Engineer: The target is a bacterial protein phosphatase: MQPLFWLEEGELAGSRGPVGQNWDFDELQRSGIGAVLSLADNVAAYWPQSQFEFACIPLPSGEAPLDADLRRCVEQLPKALDFIQRQRAAGLGVLVHCESGQNRTCLLLAYYLMEHGVAPLHAVARIRAVADAAFDSHGWDQFVFDVLYALQE

The starting nanobody, numbered sequentially along its chain, is: EVQLVESGGGLVQAGDSLRLSCTASGRSLVFYTTAWFRQAPGKEREFVSVIIRLYDKTDYADSVRGRFSISADSAKNTVYLQMNSLKPEDTAVYYCAVKRIDGRRLKVRPSEMEHWGQGTQVTVSS

Modelled complex:
Amino acid sequence: MQPLFWLEEGELAGSRGPVGQNWDFDELQRSGIGAVLSLADNVAAYWPQSQFEFACIPLPSGEAPLDADLRRCVEQLPKALDFIQRQRAAGLGVLVHCESGQNRTCLLLAYYLMEHGVAPLHAVARIRAVADAAFDSHGWDQFVFDVLYALQE
Amino acid sequence: EVQLVESGGGLVQAGDSLRLSCTASGRSLVFYTTAWFRQAPGKEREFVSVIIRLYDKTDYADSVRGRFSISADSAKNTVYLQMNSLKPEDTAVYYCAVKRIDGRRLKVRPSEMEHWGQGTQVTVSS
């Protein structure tokens, strides 16, 4: 069993980071994943780049998000979304991960939903339905909305 | 739980300058669209100026454009309104207010603002 959750089966998934995990990369590839997007630093060596398209677009981590964290997320999330969209257009499923899979990963997936026409409140609710610990770190339940509304078109 | 305190109002002569301050506590202004409104006696609150510190975007009411300037000092969690070439028509209570950011949109109405300061009086004599 893969340590991931699907937002869109076979096409877009989230997970915790690879440290301390035994990934079956061949099984992951067979499930539809052909690209990996890391939102955490210093984990590129865990992912076999001969099997997966890979990008690292770090987002701020930790509890009680800071002023600089809002600026960083607003700068980086559009780049992360662009990677997802390019890989999906190339026919590849995308796995998004951070460290815990609860905050940064879920933030990006909520942003993906918003950019596909889902209102922020509903986007967050859909993410929580597939990742029940989403945004549970201190301050993240407000911070996700701060970010989504700042990025709203 | 953000709280706003305005200061810098006073009585001045036409043509003078004043600088108003809006200092926030409880939360950083980077998370907000911050605006100045003013209310003359017997009139409704009207928009003066707005800043989104996150995007460094500003706007002004036509009646003050070119005379007023809005800025921010993030270290002091403070937004300023520099008011130059003051006219008797600028006489009002000036209020600082904030709302959650809505993308890059700068248009704001008093009914949309979530937190208000207590106001500071500006009186411009002729």

Analyst: All structures and binding outcomes here are computed, not measured.

Engineer: Does the mutant with arginine 53 to leucine, tyrosine 55 to phenylalanine and arginine 105 to lysine gain or lose affinity?

Analyst: It gains predicted affinity and becomes the parent, the design to beat. Leu53 removes a positive charge beside the target's Arg71, plausibly easing repulsion. Phe55 still rests on target Val74, although positions 55 and 105 lose hydrogen bonds to the target's backbone. No substitution can take sole credit.

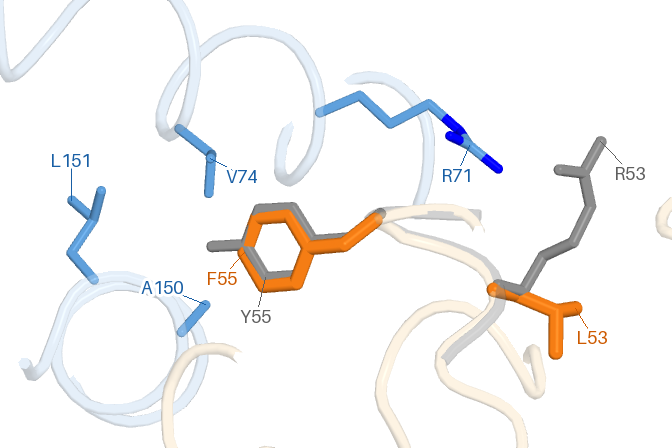
Positions 53 and 55 change to leucine and phenylalanine near Arg71, Val74 and Ala150, with old side chains gray, new ones orange and target residues blue. Here and below, any dashes link polar atoms that lie close in one sampled model; only those that persist from model to model count as bonds in the text.

Engineer: Do lysine 99 to glycine, aspartate 102 to asparagine and arginine 104 to lysine strengthen or weaken the complex?

Analyst: They strengthen it in the model and are carried forward. The contacts don't explain why: positions 99 and 104 make no lasting target contact, and 102 only grazes the target's Tyr149 and Gln152, before and after.

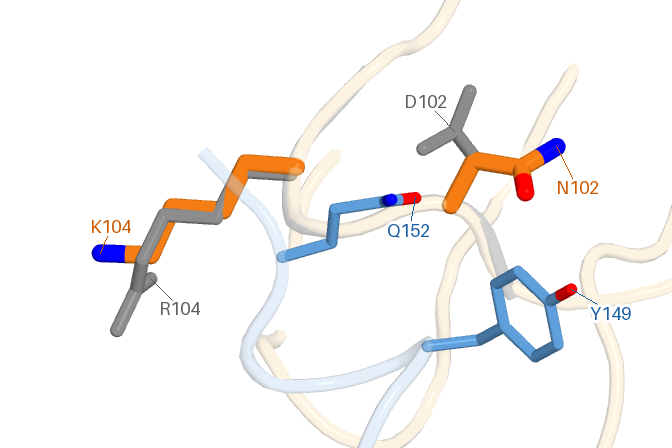
Aspartate 102 to asparagine and arginine 104 to lysine, with target Tyr149 and Gln152.

Engineer: Assess whether serine 28 to aspartate, phenylalanine 31 to tryptophan and isoleucine 101 to phenylalanine damage binding.

Analyst: They do; predicted binding suffers badly. In CDR1, Ser28 hydrogen-bonds to target Asp67, whereas Asp28 sets like charges together. Trp31 gains a hydrogen bond to Asp67 but loses target Leu66. Phe101 adds packing on target Tyr149, which the binder's Arg100 gives up. Repulsion and disturbed packing may both contribute.

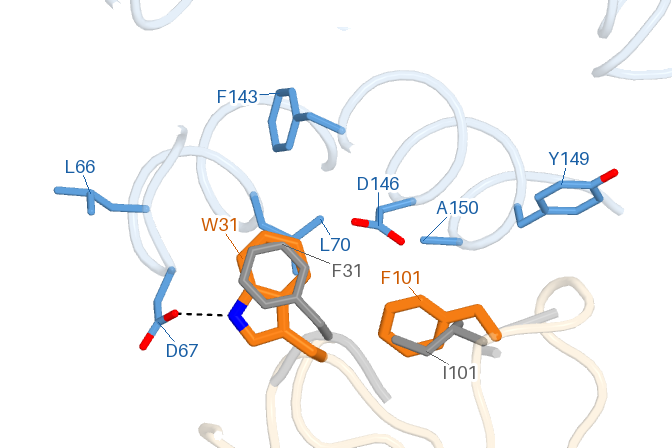
Phenylalanine 31 to tryptophan and isoleucine 101 to phenylalanine, with target Leu66, Asp67, Tyr149 and Ala150.

Engineer: Is valine 30 to tyrosine an improvement over the parent?

Analyst: No, it is a predicted step backward. Both side chains lie against the target's Asp67 and Arg71, so the ring finds no new partner, and the contacts leave the decline unexplained.

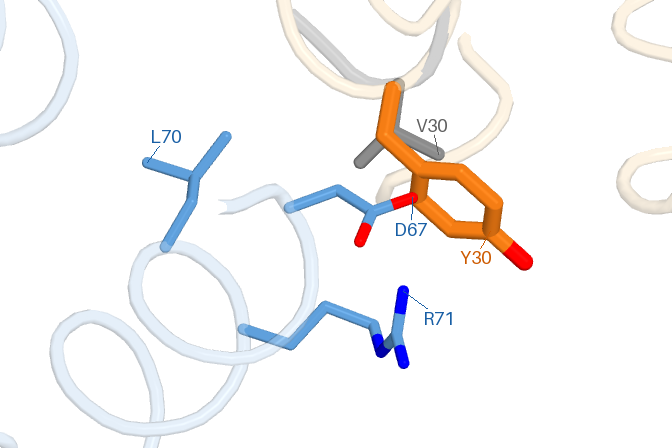
Valine 30 to tyrosine, with target Asp67, Leu70 and Arg71.

Engineer: Is valine 30 to isoleucine a favourable change?

Analyst: No, it is predicted to be unfavourable. Ile30 only brushes the target's Asp67, Leu70 and Arg71, and neighbouring Phe31 loses target Leu66. Together with the tyrosine result, this suggests the spot prefers a compact side chain.

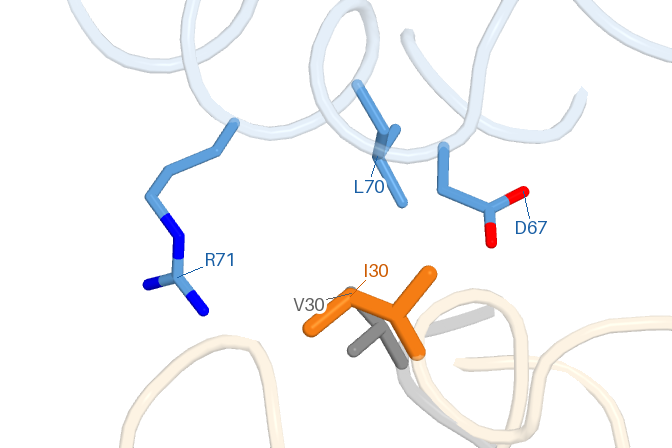
Valine 30 to isoleucine, with target Asp67, Leu70 and Arg71.

Engineer: Do valine 30 to glutamine, phenylalanine 31 to asparagine and leucine 54 to glutamate improve or spoil binding?

Analyst: They spoil predicted binding severely, leaving no reliable placement. In the parent, Phe31 nestles among the target's Leu66, Asp67, Leu70, Phe143 and Asp146, while Leu54 lies against target Leu70 and Arg71. Polar replacements probably forfeit that hydrophobic packing.

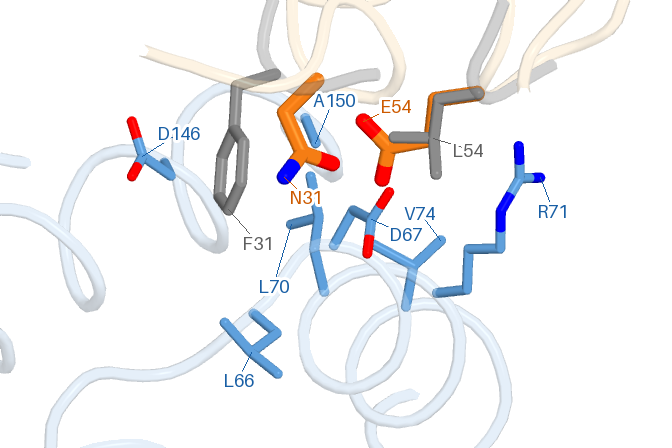
Phenylalanine 31 to asparagine and leucine 54 to glutamate, overlaid on the parent's pose near target Leu66, Leu70 and Arg71.

Engineer: With phenylalanine 31 to methionine, arginine 100 to glycine and glycine 103 to valine, is affinity gained or lost?

Analyst: Much predicted affinity is lost, and the nanobody shifts. Met31 retains only target Asp67. In CDR3, Gly100 abandons target Tyr149, and position 103 moves its backbone hydrogen bond from Tyr149 to target Ala150. The salt bridge from binder Arg27 to target Asp146 also disappears.

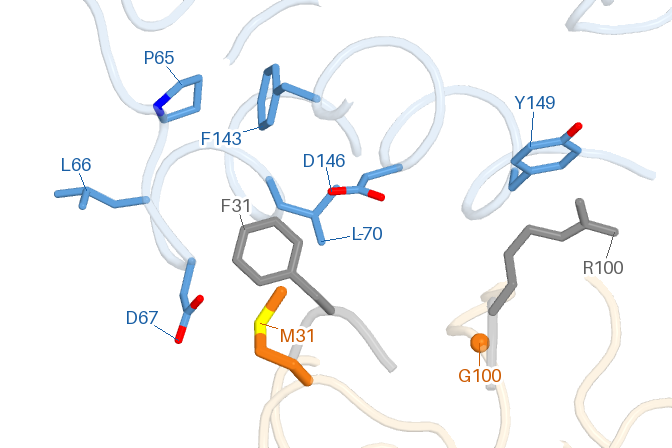
Phenylalanine 31 to methionine and arginine 100 to glycine, with target Asp67, Asp146 and Tyr149.

Engineer: Does phenylalanine 31 to leucine strengthen or weaken the complex?

Analyst: It weakens the modelled complex greatly, and no dependable pose emerges. Since this substitution stands alone, hydrophobicity appears insufficient here. The flat ring probably fits among the target's Leu66, Leu70 and Phe143 in a way branched leucine cannot.

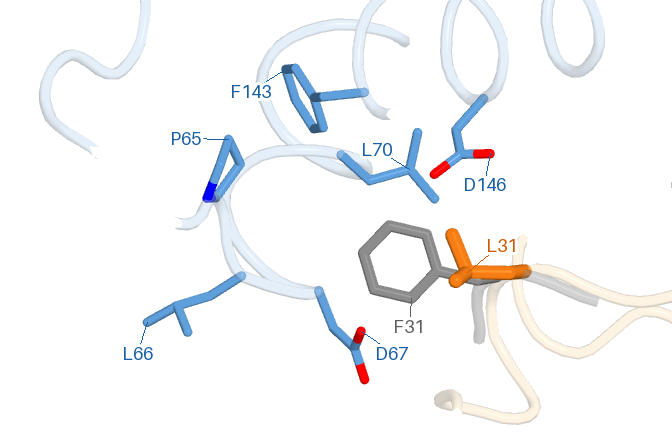
Phenylalanine 31 to leucine, with target Leu66, Leu70 and Phe143.

Engineer: Assess whether phenylalanine 55 to tryptophan damages binding.

Analyst: It doesn't; predicted binding improves, and this is the new parent. Phe55 in CDR2 lies against the target's Val74 and Ala150. Trp55 keeps Val74, reaches target Leu151 and hydrogen-bonds to the Ala150 backbone, while the binder's Leu54 also settles onto Val74. Indole offers a broad hydrophobic face plus an NH donor, which likely suits this patch.

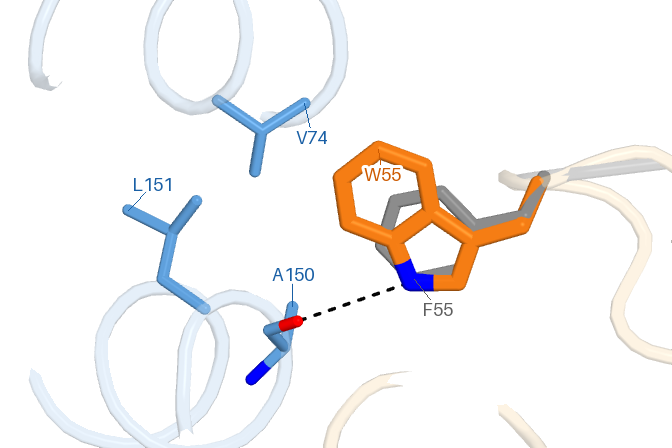
Phenylalanine 55 to tryptophan, with target Val74, Ala150 and Leu151.

Engineer: Is the mutant with leucine 53 to asparagine, isoleucine 101 to leucine and glycine 103 to serine an improvement?

Analyst: No, it is a large predicted step backward. Asn53 loses a light touch on target Arg71, and Leu101 still meets target Ala150. Ser103 exchanges glycine's backbone hydrogen bond with target Tyr149 for a bond to the backbone of target Gln152. The loop may need glycine's flexibility, though that substitution isn't isolated.

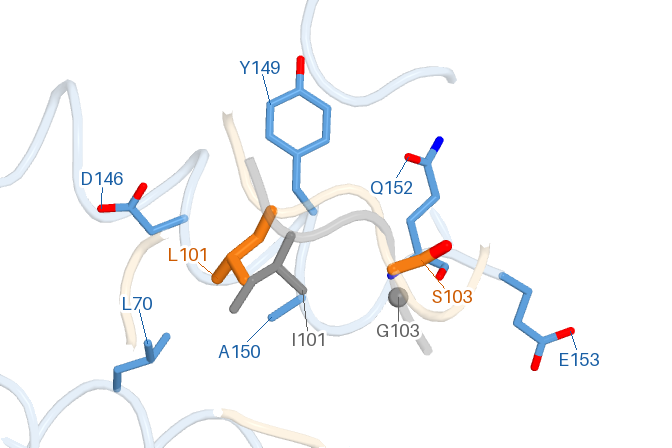
Glycine 103 to serine and isoleucine 101 to leucine, with target Tyr149, Ala150 and Gln152.

Engineer: Is phenylalanine 31 to tyrosine favourable?

Analyst: No, the prediction is strongly unfavourable. Tyr31 hydrogen-bonds to target Asp67 but loses the target's Leu66 and Phe143. The binder's Ser28 loses its own bond to Asp67, and Val30 loses its packing. One added hydroxyl seems enough to unsettle the loop.

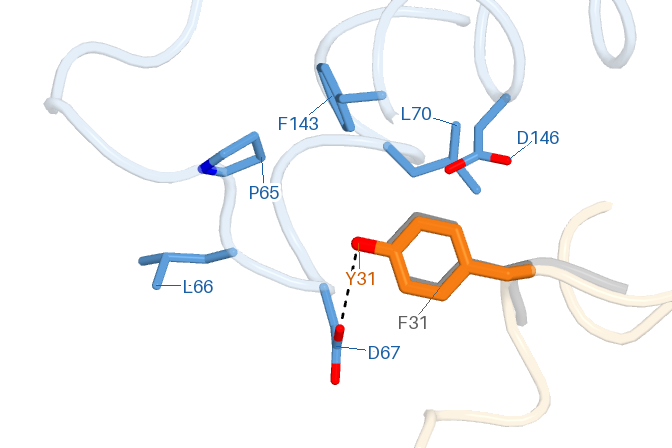
Phenylalanine 31 to tyrosine, with target Leu66, Asp67 and Phe143.

Engineer: Do arginine 27 to asparagine, phenylalanine 31 to glutamate and glycine 103 to leucine tend to improve or spoil binding?

Analyst: They spoil it badly in the prediction, with no trustworthy pose. Asn27 cannot form arginine's salt bridge to target Asp146, and Glu31 would put negative charge near the target's Asp67 and Asp146. Leu103 might also disturb the backbone bond to target Tyr149.

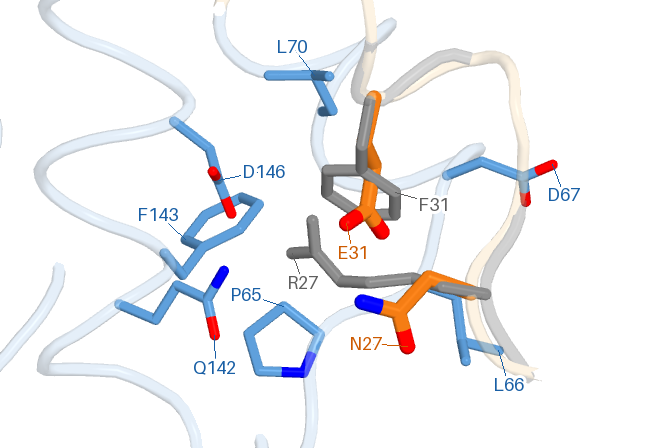
Phenylalanine 31 to glutamate and arginine 27 to asparagine, overlaid on the parent's pose near target Asp67 and Asp146.

Engineer: Does affinity rise or fall with serine 28 to asparagine, valine 30 to glutamine and phenylalanine 31 to arginine?

Analyst: Predicted affinity falls sharply. Arg31 forms salt bridges with the target's Asp67 and Asp146 but gives up its Leu66 and Phe143. Asn28 still bonds to Asp67, through the backbone, while Gln30 only skims the target. Complementary charge apparently cannot make up for the lost packing.

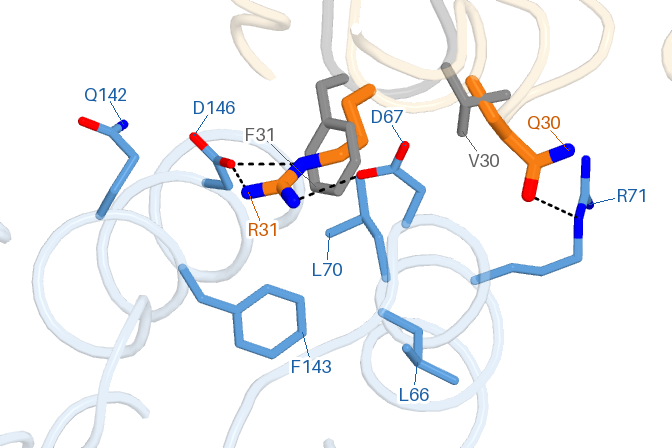
Phenylalanine 31 to arginine and valine 30 to glutamine, with target Asp67, Arg71 and Asp146.

Engineer: Do valine 30 to isoleucine, leucine 53 to alanine and tryptophan 55 to phenylalanine strengthen or weaken the complex?

Analyst: They weaken it greatly in the model. Phe55 gives up target Leu151 and the hydrogen bond to target Ala150, and Phe31 again loses target Leu66. Ile30 and Phe55 each fare worse in single comparisons. Ala53 grazes target Arg71 as leucine does, so its part is unclear.

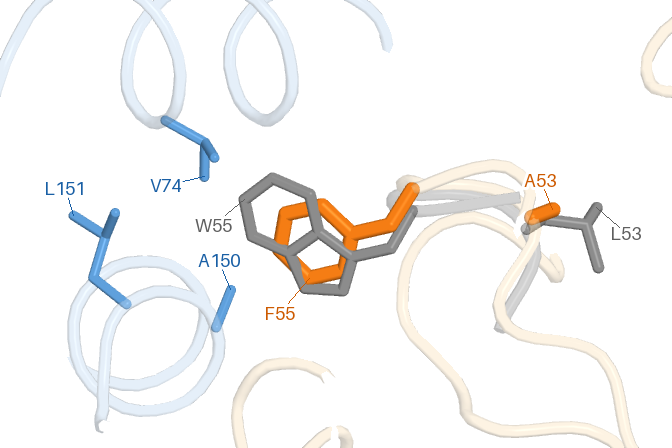
Tryptophan 55 to phenylalanine and leucine 53 to alanine, with target Val74, Ala150 and Leu151.

Engineer: Assess whether arginine 27 to glutamine, phenylalanine 31 to methionine and arginine 100 to methionine damage binding.

Analyst: They do; predicted binding suffers heavily, and the placement is uncertain. The mutant removes the charge paired with target Asp146, the ring at 31, and the arginine that lies against and hydrogen-bonds to target Tyr149. Any of these losses could matter.

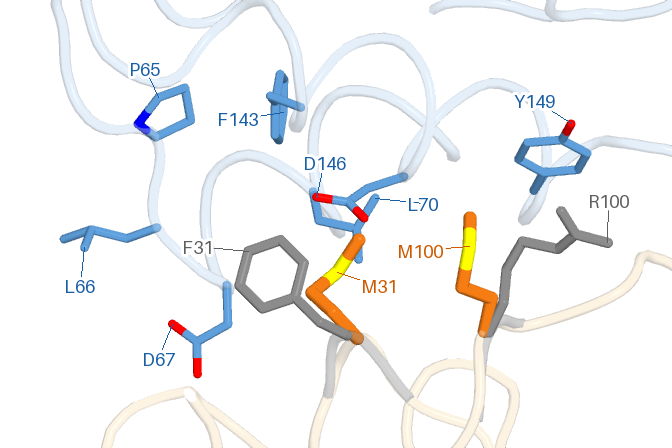
Phenylalanine 31 and arginine 100 both changed to methionine, overlaid on the parent's pose near target Leu70, Phe143 and Tyr149.

Engineer: Is the mutant with phenylalanine 31 to tyrosine, tryptophan 55 to phenylalanine and isoleucine 101 to valine an improvement?

Analyst: No, it is a large step backward in predicted binding. Tyr31 again loses the target's Leu66 and Phe143, and Phe55 holds only target Val74. Val101 keeps target Ala150, so the other substitutions, each harmful alone, could account for the drop.

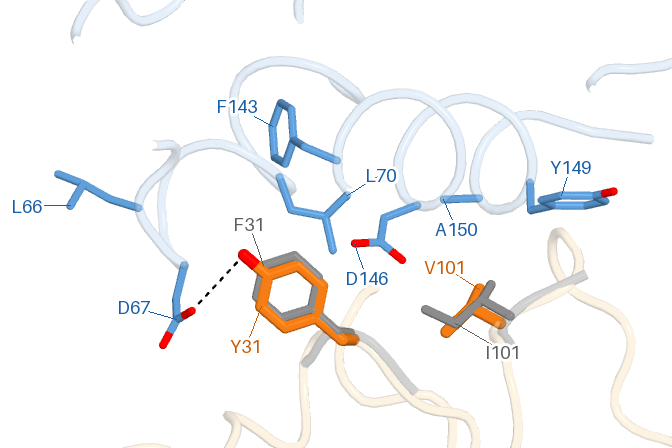
Phenylalanine 31 to tyrosine and isoleucine 101 to valine, with target Leu66, Phe143 and Ala150.

Engineer: Which design is best overall?

Analyst: The parent carrying Leu53, Trp55, Gly99, Asn102, Lys104 and Lys105. It is predicted to bind far better than the start, with a confidently modelled interface: EVQLVESGGGLVQAGDSLRLSCTASGRSLVFYTTAWFRQAPGKEREFVSVIILLWDKTDYADSVRGRFSISADSAKNTVYLQMNSLKPEDTAVYYCAVGRINGKKLKVRPSEMEHWGQGTQVTVSS

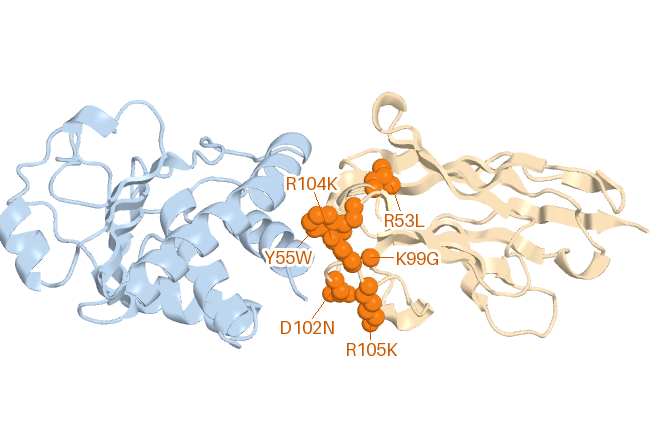
The whole final complex, with the target pale blue, the binder pale orange and side chains differing from the start as orange spheres.

Engineer: What does this target want from a binder?

Analyst: The predictions favour phenylalanine at 31, seated among the target's Leu66, Leu70 and Phe143; every mutant replacing it fares far worse. They favour compact valine at 30 and tryptophan at 55, which covers target Val74 and Leu151 and bonds to the Ala150 backbone.

Evidence elsewhere comes from combined substitutions. It supports keeping Arg27 opposite target Asp146, Ser28 bonded to target Asp67, hydrophobic Leu54 and Ile101 against target Leu70 and Ala150 respectively, and Arg100 and Gly103 at target Tyr149. The predictions argue against like charges beside the target's Asp67 or Arg71, extra bulk at 30, and trading the packing at 31 for hydrogen bonds or salt bridges.